# Sequence changes in an antibody Fv against a DUF7513 protein

The target was the DUF7513 domain-containing protein from Halanaeroarchaeum.

Target sequence: MTNSFLFGIGFRSKTPSFDPDQEIELMVTGKTDEGYIARVGDSILHIEDAPGGAVDTRIRARVIDFDDETHRGTARYIETIGESSF

Starting Fv, numbered sequentially along each chain: VH: EVQLQQSGGELAKPGASVKMSCKSSGYTSTNNFMHWAKQAAGAGLEWIGYINPDIGIIAYNAAFKGKATLAADKSSSTAYMAAAALTSEDSAVYYCARQLDDGYLYWGQGTTLTVSS VL: DVLMTQAPLTLPVSLGDQASISCRSSQALVYSEGNTYLEWYLQKPGQSPALLIYKASNRFSGVPDRFSGSGSGTDFTLKISRVEAEDLGVYYCFQLQKSPYTFGGGTKLEIK

Predicted complex (target, then binder):
Amino acid sequence: MTNSFLFGIGFRSKTPSFDPDQEIELMVTGKTDEGYIARVGDSILHIEDAPGGAVDTRIRARVIDFDDETHRGTARYIETIGESSF
Amino acid sequence: EVQLQQSGGELAKPGASVKMSCKSSGYTSTNNFMHWAKQAAGAGLEWIGYINPDIGIIAYNAAFKGKATLAADKSSSTAYMAAAALTSEDSAVYYCARQLDDGYLYWGQGTTLTVSS
Amino acid sequence: DVLMTQAPLTLPVSLGDQASISCRSSQALVYSEGNTYLEWYLQKPGQSPALLIYKASNRFSGVPDRFSGSGSGTDFTLKISRVEAEDLGVYYCFQLQKSPYTFGGGTKLEIK
Repeated sequence: MTNSFLFGIGFRSKTPSFDPDQEIELMVTGKTDEGYIARVGDSILHIEDAPGGAVDTRIRARVIDFDDETHRGTARYIETIGESSF
Repeated sequence: EVQLQQSGGELAKPGASVKMSCKSSGYTSTNNFMHWAKQAAGAGLEWIGYINPDIGIIAYNAAFKGKATLAADKSSSTAYMAAAALTSEDSAVYYCARQLDDGYLYWGQGTTLTVSS
Repeated sequence: DVLMTQAPLTLPVSLGDQASISCRSSQALVYSEGNTYLEWYLQKPGQSPALLIYKASNRFSGVPDRFSGSGSGTDFTLKISRVEAEDLGVYYCFQLQKSPYTFGGGTKLEIK
């Protein structure tokens, strides 16, 4: 019997990267003193222009910049998609 | 071993919508990135986008924005791609492909979509 | 977008020949984590693409050692040391480095 579980080990995503001008859908996961953020795995995007109450909403955003070494970047809010899970 | 089973072929008329599925099996970890690609008859391959429901992200190739919609159901290990406002240019084989931690894609068998008048 | 250009478009060979397929990217495939996400696929008629090489030079499990991938930056090569009949089909390179991810136009390996 082939043990298929060995092929499943390490499928977790850790630090996704993003490119400027890329449009993505993601969840706003929190708010800091400096504004709203979306944590995507271990990567963080600061979300510009998000409406009040955005935490726990799914949004469409455009990536402004992202640093592959720090896994941090910014994106600009475009629209709220909803509150449904993916 | 990872296995991907895609839904069966589809015949559609122009203007209709379609939703196809891709079921994963043979692993115990949470979902990773699931990619989708299009290959029209006699043409090369185009990347459509990806979804990762574990970390809550979807990305699209701009060429497919508004045409394709990606979704996933973690409880059934199934990813979906829907396409609306179909035209003959949407006729193609559509593949799902799972990205694994080594960074490569493992491909499903494809779903053929034929859009005819 | 990163354009992937393959050469040649058609590669006629005799069985037992060495074959070499080129893939060039319009931008360097450079990133901070040390990996180059460049893949090579073989697609036989009526089949899905089958992975041969990932991360530019790593052979996928079960792929014969007559296949080798090399290259970095903008220039990548797939070599087949001794072509067998099962190697015929269309070869694609694919970059999974910068969105949107893009495929080469394909190289058809065929018997001359």

However plausible they look, all structures and binding effects here were computed, not measured.

## 1. VH D101S

VH D101, in CDR-H3, had no consistent contact with the target. If serine took its place, the prediction went, binding would weaken drastically.

The mutant could not be placed reliably on the target. No lost contact explained this, although the aspartate may have helped shape its loop. The starting design remained the parent sequence.

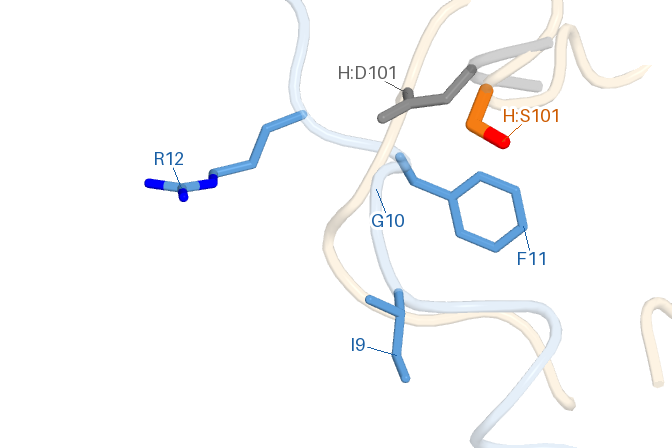
VH D101S overlaid on the parent pose near target I9, G10, F11 and R12, with the old side chain gray, the new one orange and target residues blue. In every panel, a dashed line is a polar contact in that particular model; a bond that most other predictions lack is treated as absent in the text.

## 2. VL K98Y

VL K98, in CDR-L3, only grazed target D19. With tyrosine there, predicted affinity was maintained.

The pose shifted, but the ring also just brushed D19. Since losing the positive charge made little difference, the lysine probably had no important pairing with that aspartate. The change was not kept.

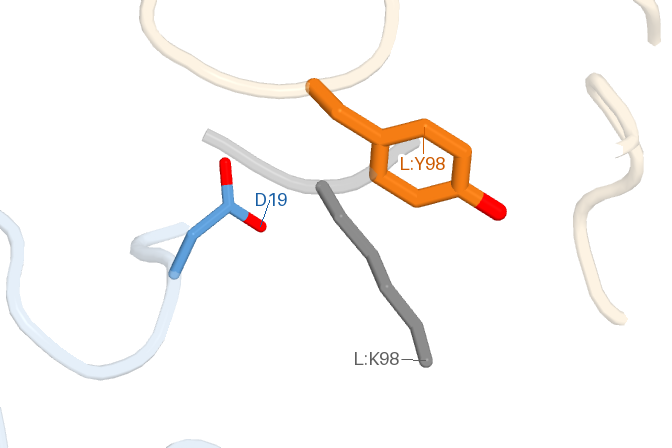
VL K98Y beside target D19.

## 3. VH I58N

VH I58, in CDR-H2, formed a backbone-to-backbone hydrogen bond with target strand residue E25 and rested against both E25 and F86. In the I58N mutant, modelled recognition of the target was far poorer.

No dependable pose emerged. Asparagine can make the same backbone bond, so the likelier problem was putting a polar amide where a hydrocarbon had met an aromatic ring. Isoleucine stayed.

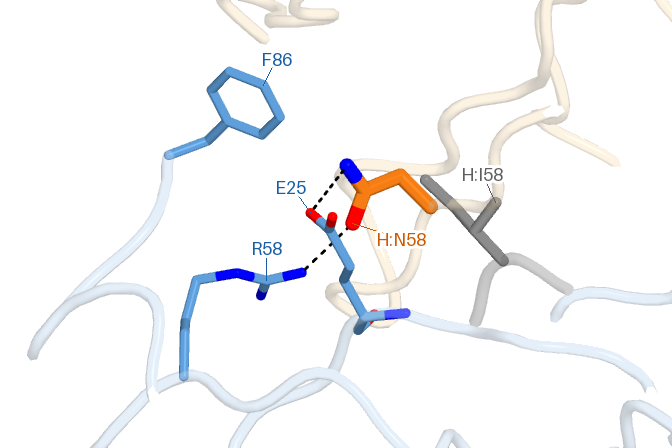
VH I58N with target E25, R58 and F86.

## 4. VH I55T

VH I55, also in CDR-H2, nestled against target S13, P16, V40 and G41. Following I55T, the Fv was expected to bind much more weakly.

Its position on the target became uncertain. Threonine keeps the branched shape but is shorter and carries a hydroxyl, which presumably suited the nonpolar proline and valine surfaces poorly. The change was dropped.

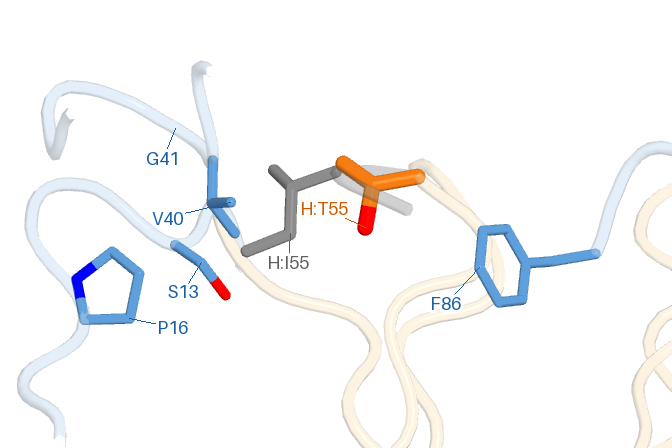
VH I55T overlaid on the parent pose, with target S13, P16, V40, G41 and F86.

## 5. VH I57Y

VH I57 sat in CDR-H2 against a hydrophobic cluster of target F18, I24 and V40. For I57Y, the computed verdict was greatly weakened binding relative to the parent sequence.

There was no trustworthy complex to inspect. A reasonable guess was that the long, rigid ring did not fit the cluster, or that its hydroxyl found no partner there. The parent sequence was left alone.

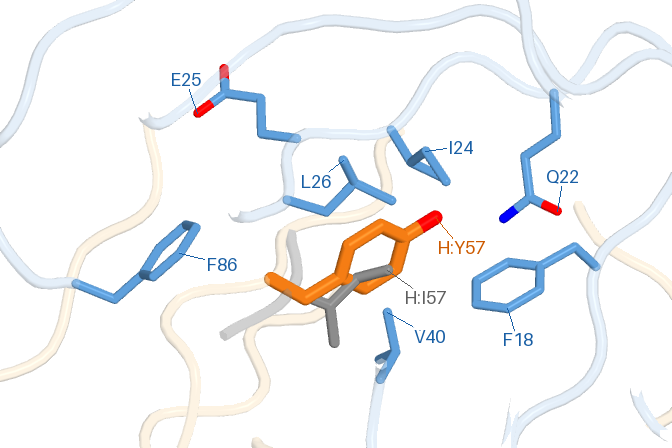
VH I57Y overlaid on the parent pose, among target residues including F18, I24, L26 and V40.

## 6. VL S32A

VL S32, in CDR-L1, made glancing contact with target D68 and E69. If alanine was introduced, binding was predicted to stay about the same.

The alanine skimmed only E69. The serine hydroxyl apparently contributed little in this parent sequence, but removing it offered no clear benefit either, so serine stayed.

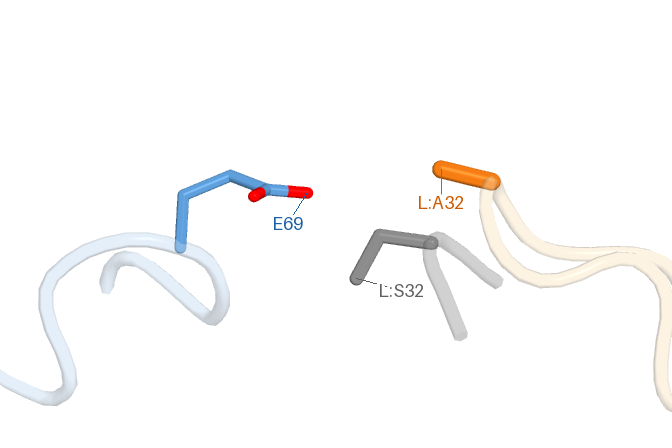
VL S32A near target E69, with the parent Fv overlaid on the mutant's pose.

## 7. VH G26N

VH G26, in CDR-H1, had no regular partner on the target. With G26N in place, computed affinity held roughly level.

The asparagine found no partner either, while the pose moved and framework residue VH K65 lost its packing against target E23. Position 26 seemed peripheral enough to accept a side chain. The change was not carried forward.

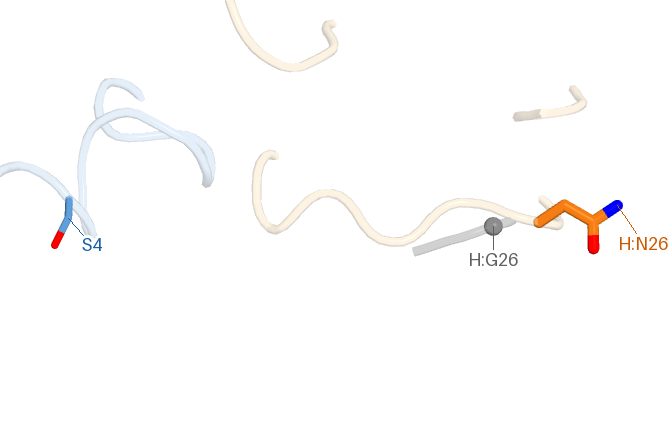
VH G26N with target S4.

## 8. VL S32D

This change put a negative charge on VL S32, which lightly touched the acidic target residues D68 and E69. In the S32D mutant, predicted recognition was essentially intact.

The aspartate made no lasting target contact. It may have avoided repulsion by staying in solvent, which fitted the indifference to alanine at this position. Serine was again retained.

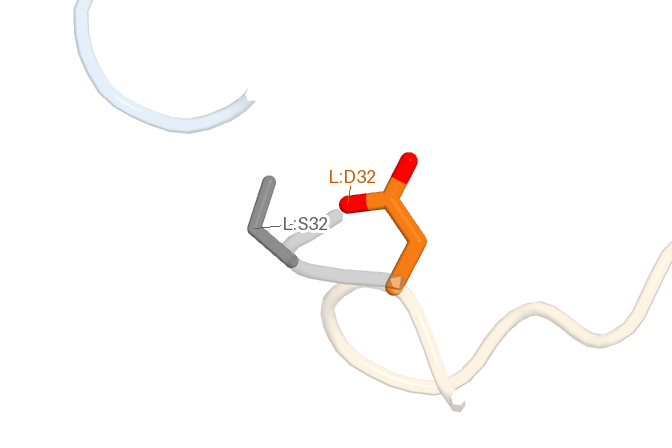
VL S32D with the parent Fv overlaid on the mutant's pose and no target residue near enough to draw.

## 9. VH L100G

VH L100 lay in CDR-H3 without steadily engaging the target. Following L100G, the Fv was predicted to bind about as strongly as before.

The pose adjusted, and glycine likewise stayed out of contact. The leucine side chain appeared dispensable, in contrast to the neighbouring VH D101, so lack of contact alone was a poor guide to tolerance. The change was set aside.

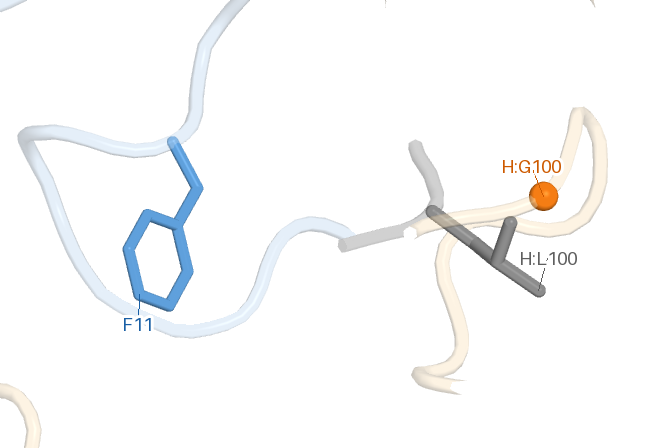
VH L100G with target F11.

## 10. VH Y50R

VH Y50, in CDR-H2, only brushed target F18 and Q22. The predicted binding call for Y50R was far weaker than for the parent sequence.

The mutant had no convincing placement. Such light contacts hardly explained so large a loss, but a flexible, charged side chain may have been costly near F18, or the ring may have supported the binding loops. Tyrosine stayed.

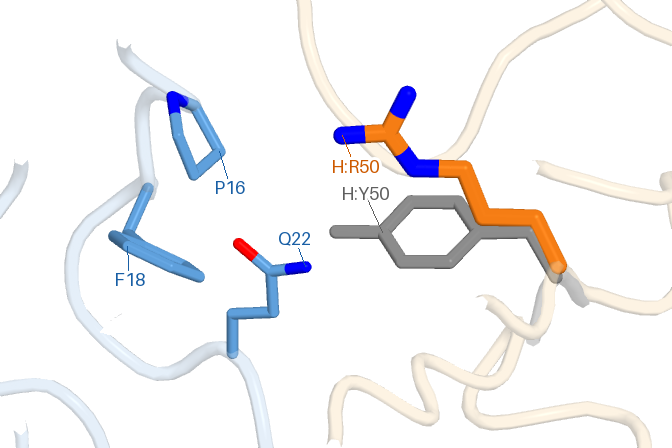
VH Y50R overlaid on the parent pose, with target P16, F18 and Q22.

## 11. VH I55P

Here proline replaced VH I55, the CDR-H2 residue lying against target S13, P16, V40 and G41. If this change was made, binding was expected to fall sharply.

No reliable pose was found. Proline has less reach than isoleucine and restricts the backbone, so it may also have distorted the loop. Together with threonine, it suggested that this spot needed a fuller nonpolar side chain. The mutant was discarded.

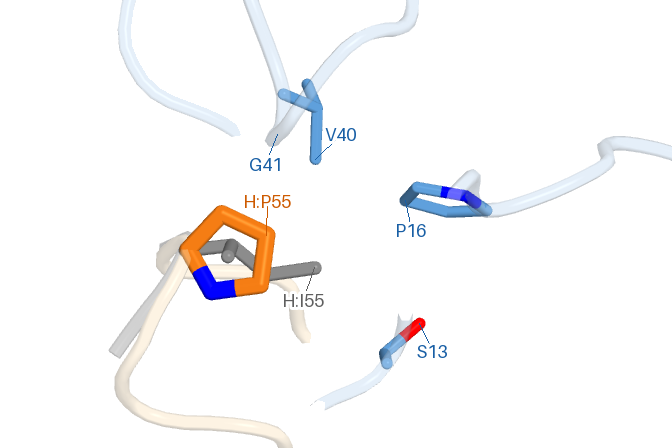
VH I55P with target S13, P16, V40 and G41.

## 12. VL Y31M

VL Y31, in CDR-L1, had no persistent target contact in this parent sequence. With methionine substituted, modelled affinity was maintained.

Methionine did not engage the target either, suggesting that the aromatic ring was doing little for binding in this pose. The change was not adopted.

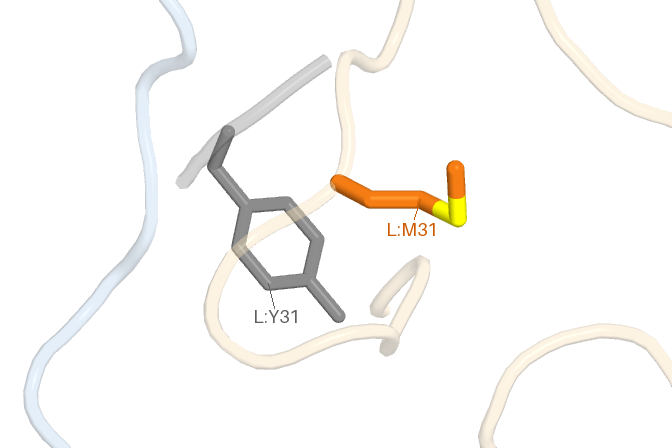
VL Y31M with the parent Fv overlaid on the mutant's pose and no target residue within drawing range.

## 13. VH I57L

VH I57, which leaned on target F18, I24 and V40, was changed to its isomer leucine. In the I57L mutant, predicted recognition of the target was better.

Leucine met the same residues, but the pose shifted. VH F33 now lay against target R12, and the backbone of VH G56 hydrogen-bonded to target R58. VH I58 gave up its packing against target E25, while VH K65 was no longer close to the like charge of target R62.

Moving the branch point probably let the Fv settle differently while preserving the aliphatic fit that tyrosine could not offer. This mutant became the parent sequence.

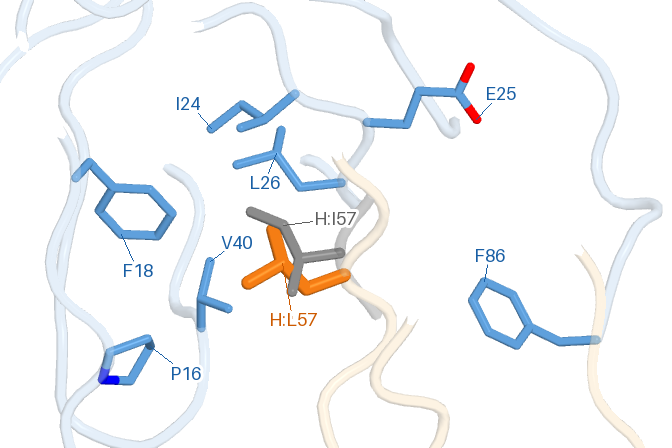
VH I57L among target residues including F18, I24, L26 and V40.

## 14. VL Y31H

In the new parent sequence, VL Y31 formed a hydrogen bond with target D68. Following Y31H, the Fv was computed to bind more strongly.

Histidine had no stable target contact, but the backbone of framework residue VH L70 gained a hydrogen bond to target S85. Local contacts did not explain the improvement; perhaps the smaller ring allowed better seating elsewhere. Methionine had been tried before VH I57L, so its neutral result was not directly comparable. VL Y31H joined VH I57L in the parent sequence.

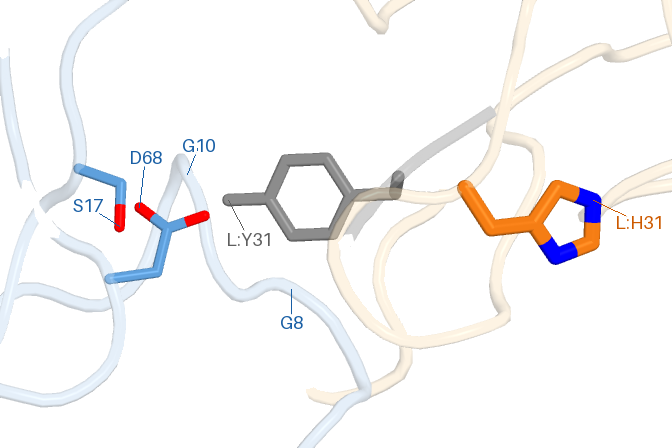
VL Y31H with target G8, G10, S17 and D68.

## 15. VL S99T

VL S99, in CDR-L3, hydrogen-bonded through its backbone to target D19 and rested on target Q22. For S99T, the computed call was binding essentially unchanged from the parent sequence.

Threonine preserved both interactions and added another hydrogen bond to D19. That bond may merely have replaced one with water, leaving little net gain. The change was not kept.

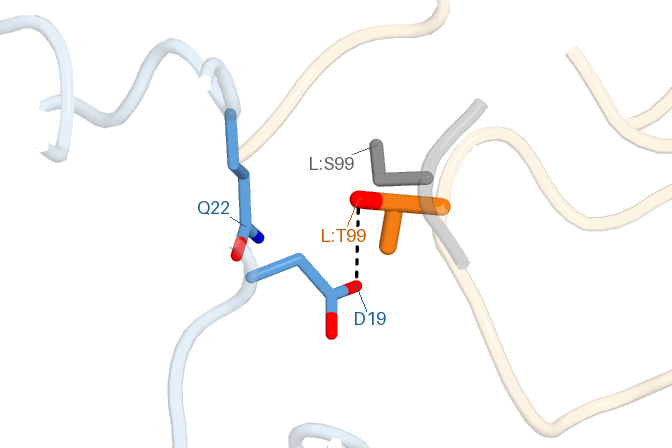
VL S99T with target D19 and Q22.

## 16. VH D102H

VH D102, in CDR-H3, made no sustained contact with the target. With D102H entered, predicted affinity worsened severely.

The complex could no longer be modelled with confidence. As with VH D101, direct contacts gave no explanation, though a role in loop conformation or charge balance was possible. Aspartate was retained.

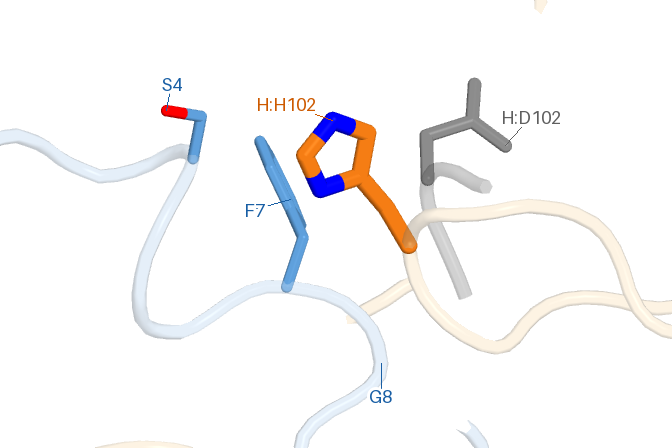
VH D102H overlaid on the parent pose, with target S4, F7 and G8.

## 17. VH P53L

VH P53, in CDR-H2, pressed against target F86. In the P53L mutant, recognition was predicted to be much poorer.

Leucine made no steady target contact. The framework also lost its hold on target S85, including the backbone hydrogen bonds from VH L70 and A72 and the packing from VH A71. The compact, rigid proline probably helped seat F86 so that the neighbouring S85 could meet the framework. The change was rejected.

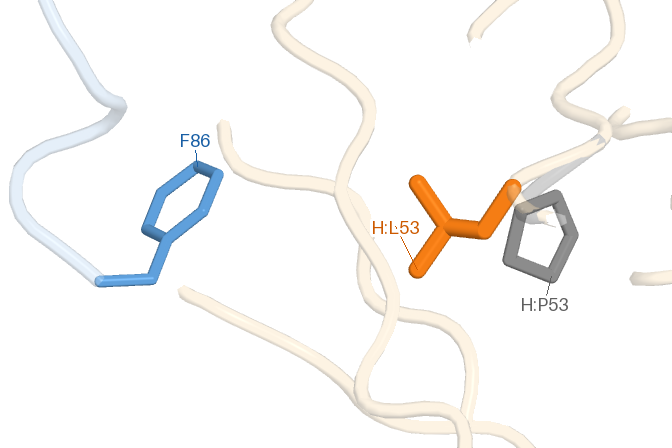
VH P53L with target F86.

## What the predictions favored

The best design carried VH I57L/VL Y31H, and its predicted binding was far better than that of the starting Fv.

Final sequence: VH: EVQLQQSGGELAKPGASVKMSCKSSGYTSTNNFMHWAKQAAGAGLEWIGYINPDIGLIAYNAAFKGKATLAADKSSSTAYMAAAALTSEDSAVYYCARQLDDGYLYWGQGTTLTVSS VL: DVLMTQAPLTLPVSLGDQASISCRSSQALVHSEGNTYLEWYLQKPGQSPALLIYKASNRFSGVPDRFSGSGSGTDFTLKISRVEAEDLGVYYCFQLQKSPYTFGGGTKLEIK

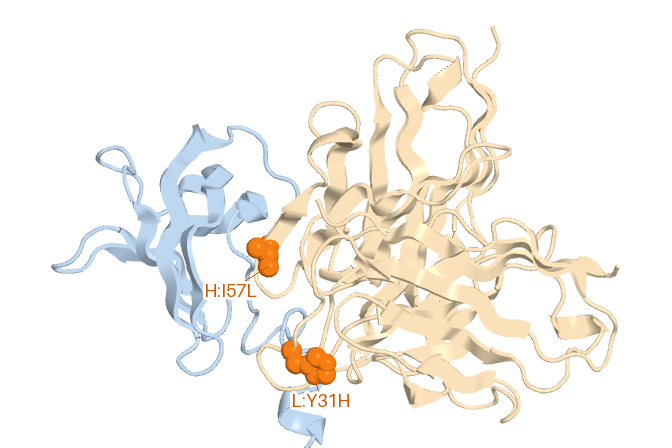
The final complex, with the target pale blue, the Fv pale orange and the VH I57L/VL Y31H side chains as orange spheres.

The predictions favored a closely fitted, nonpolar CDR-H2. That meant isoleucine at VH 55 against target P16 and V40, leucine at VH 57 against target F18, I24 and V40, and VH I51, P53 and I58 around target F86. Backbone hydrogen bonds flanked this core, joining VH G56 to target R58, VH I58 to target E25, and VH L70 and A72 to target S85.

In the final model, target F11 was surrounded by a largely aromatic group of VH F33, H35, Y50 and Q99 with VL L96 and Y101, of which only Y50 was varied. Polar partners completed the interface: VH N52 and CDR-H1 bonded to target S13, VH K65 formed a salt bridge with target E23, and VL S99 and S32 bonded to target D19 and D68, respectively. That last bond was absent from the parent sequence in which VL S32 had tolerated changes.

The VL positions tested were forgiving, with histidine preferred over tyrosine at VL 31 once VH L57 was present. The changes to avoid, by these predictions, were polar replacements at VH 55 or 58, proline at VH 55, a bulky ring at VH 57, arginine for VH Y50, leucine for VH P53, and loss of either aspartate at VH 101 or 102.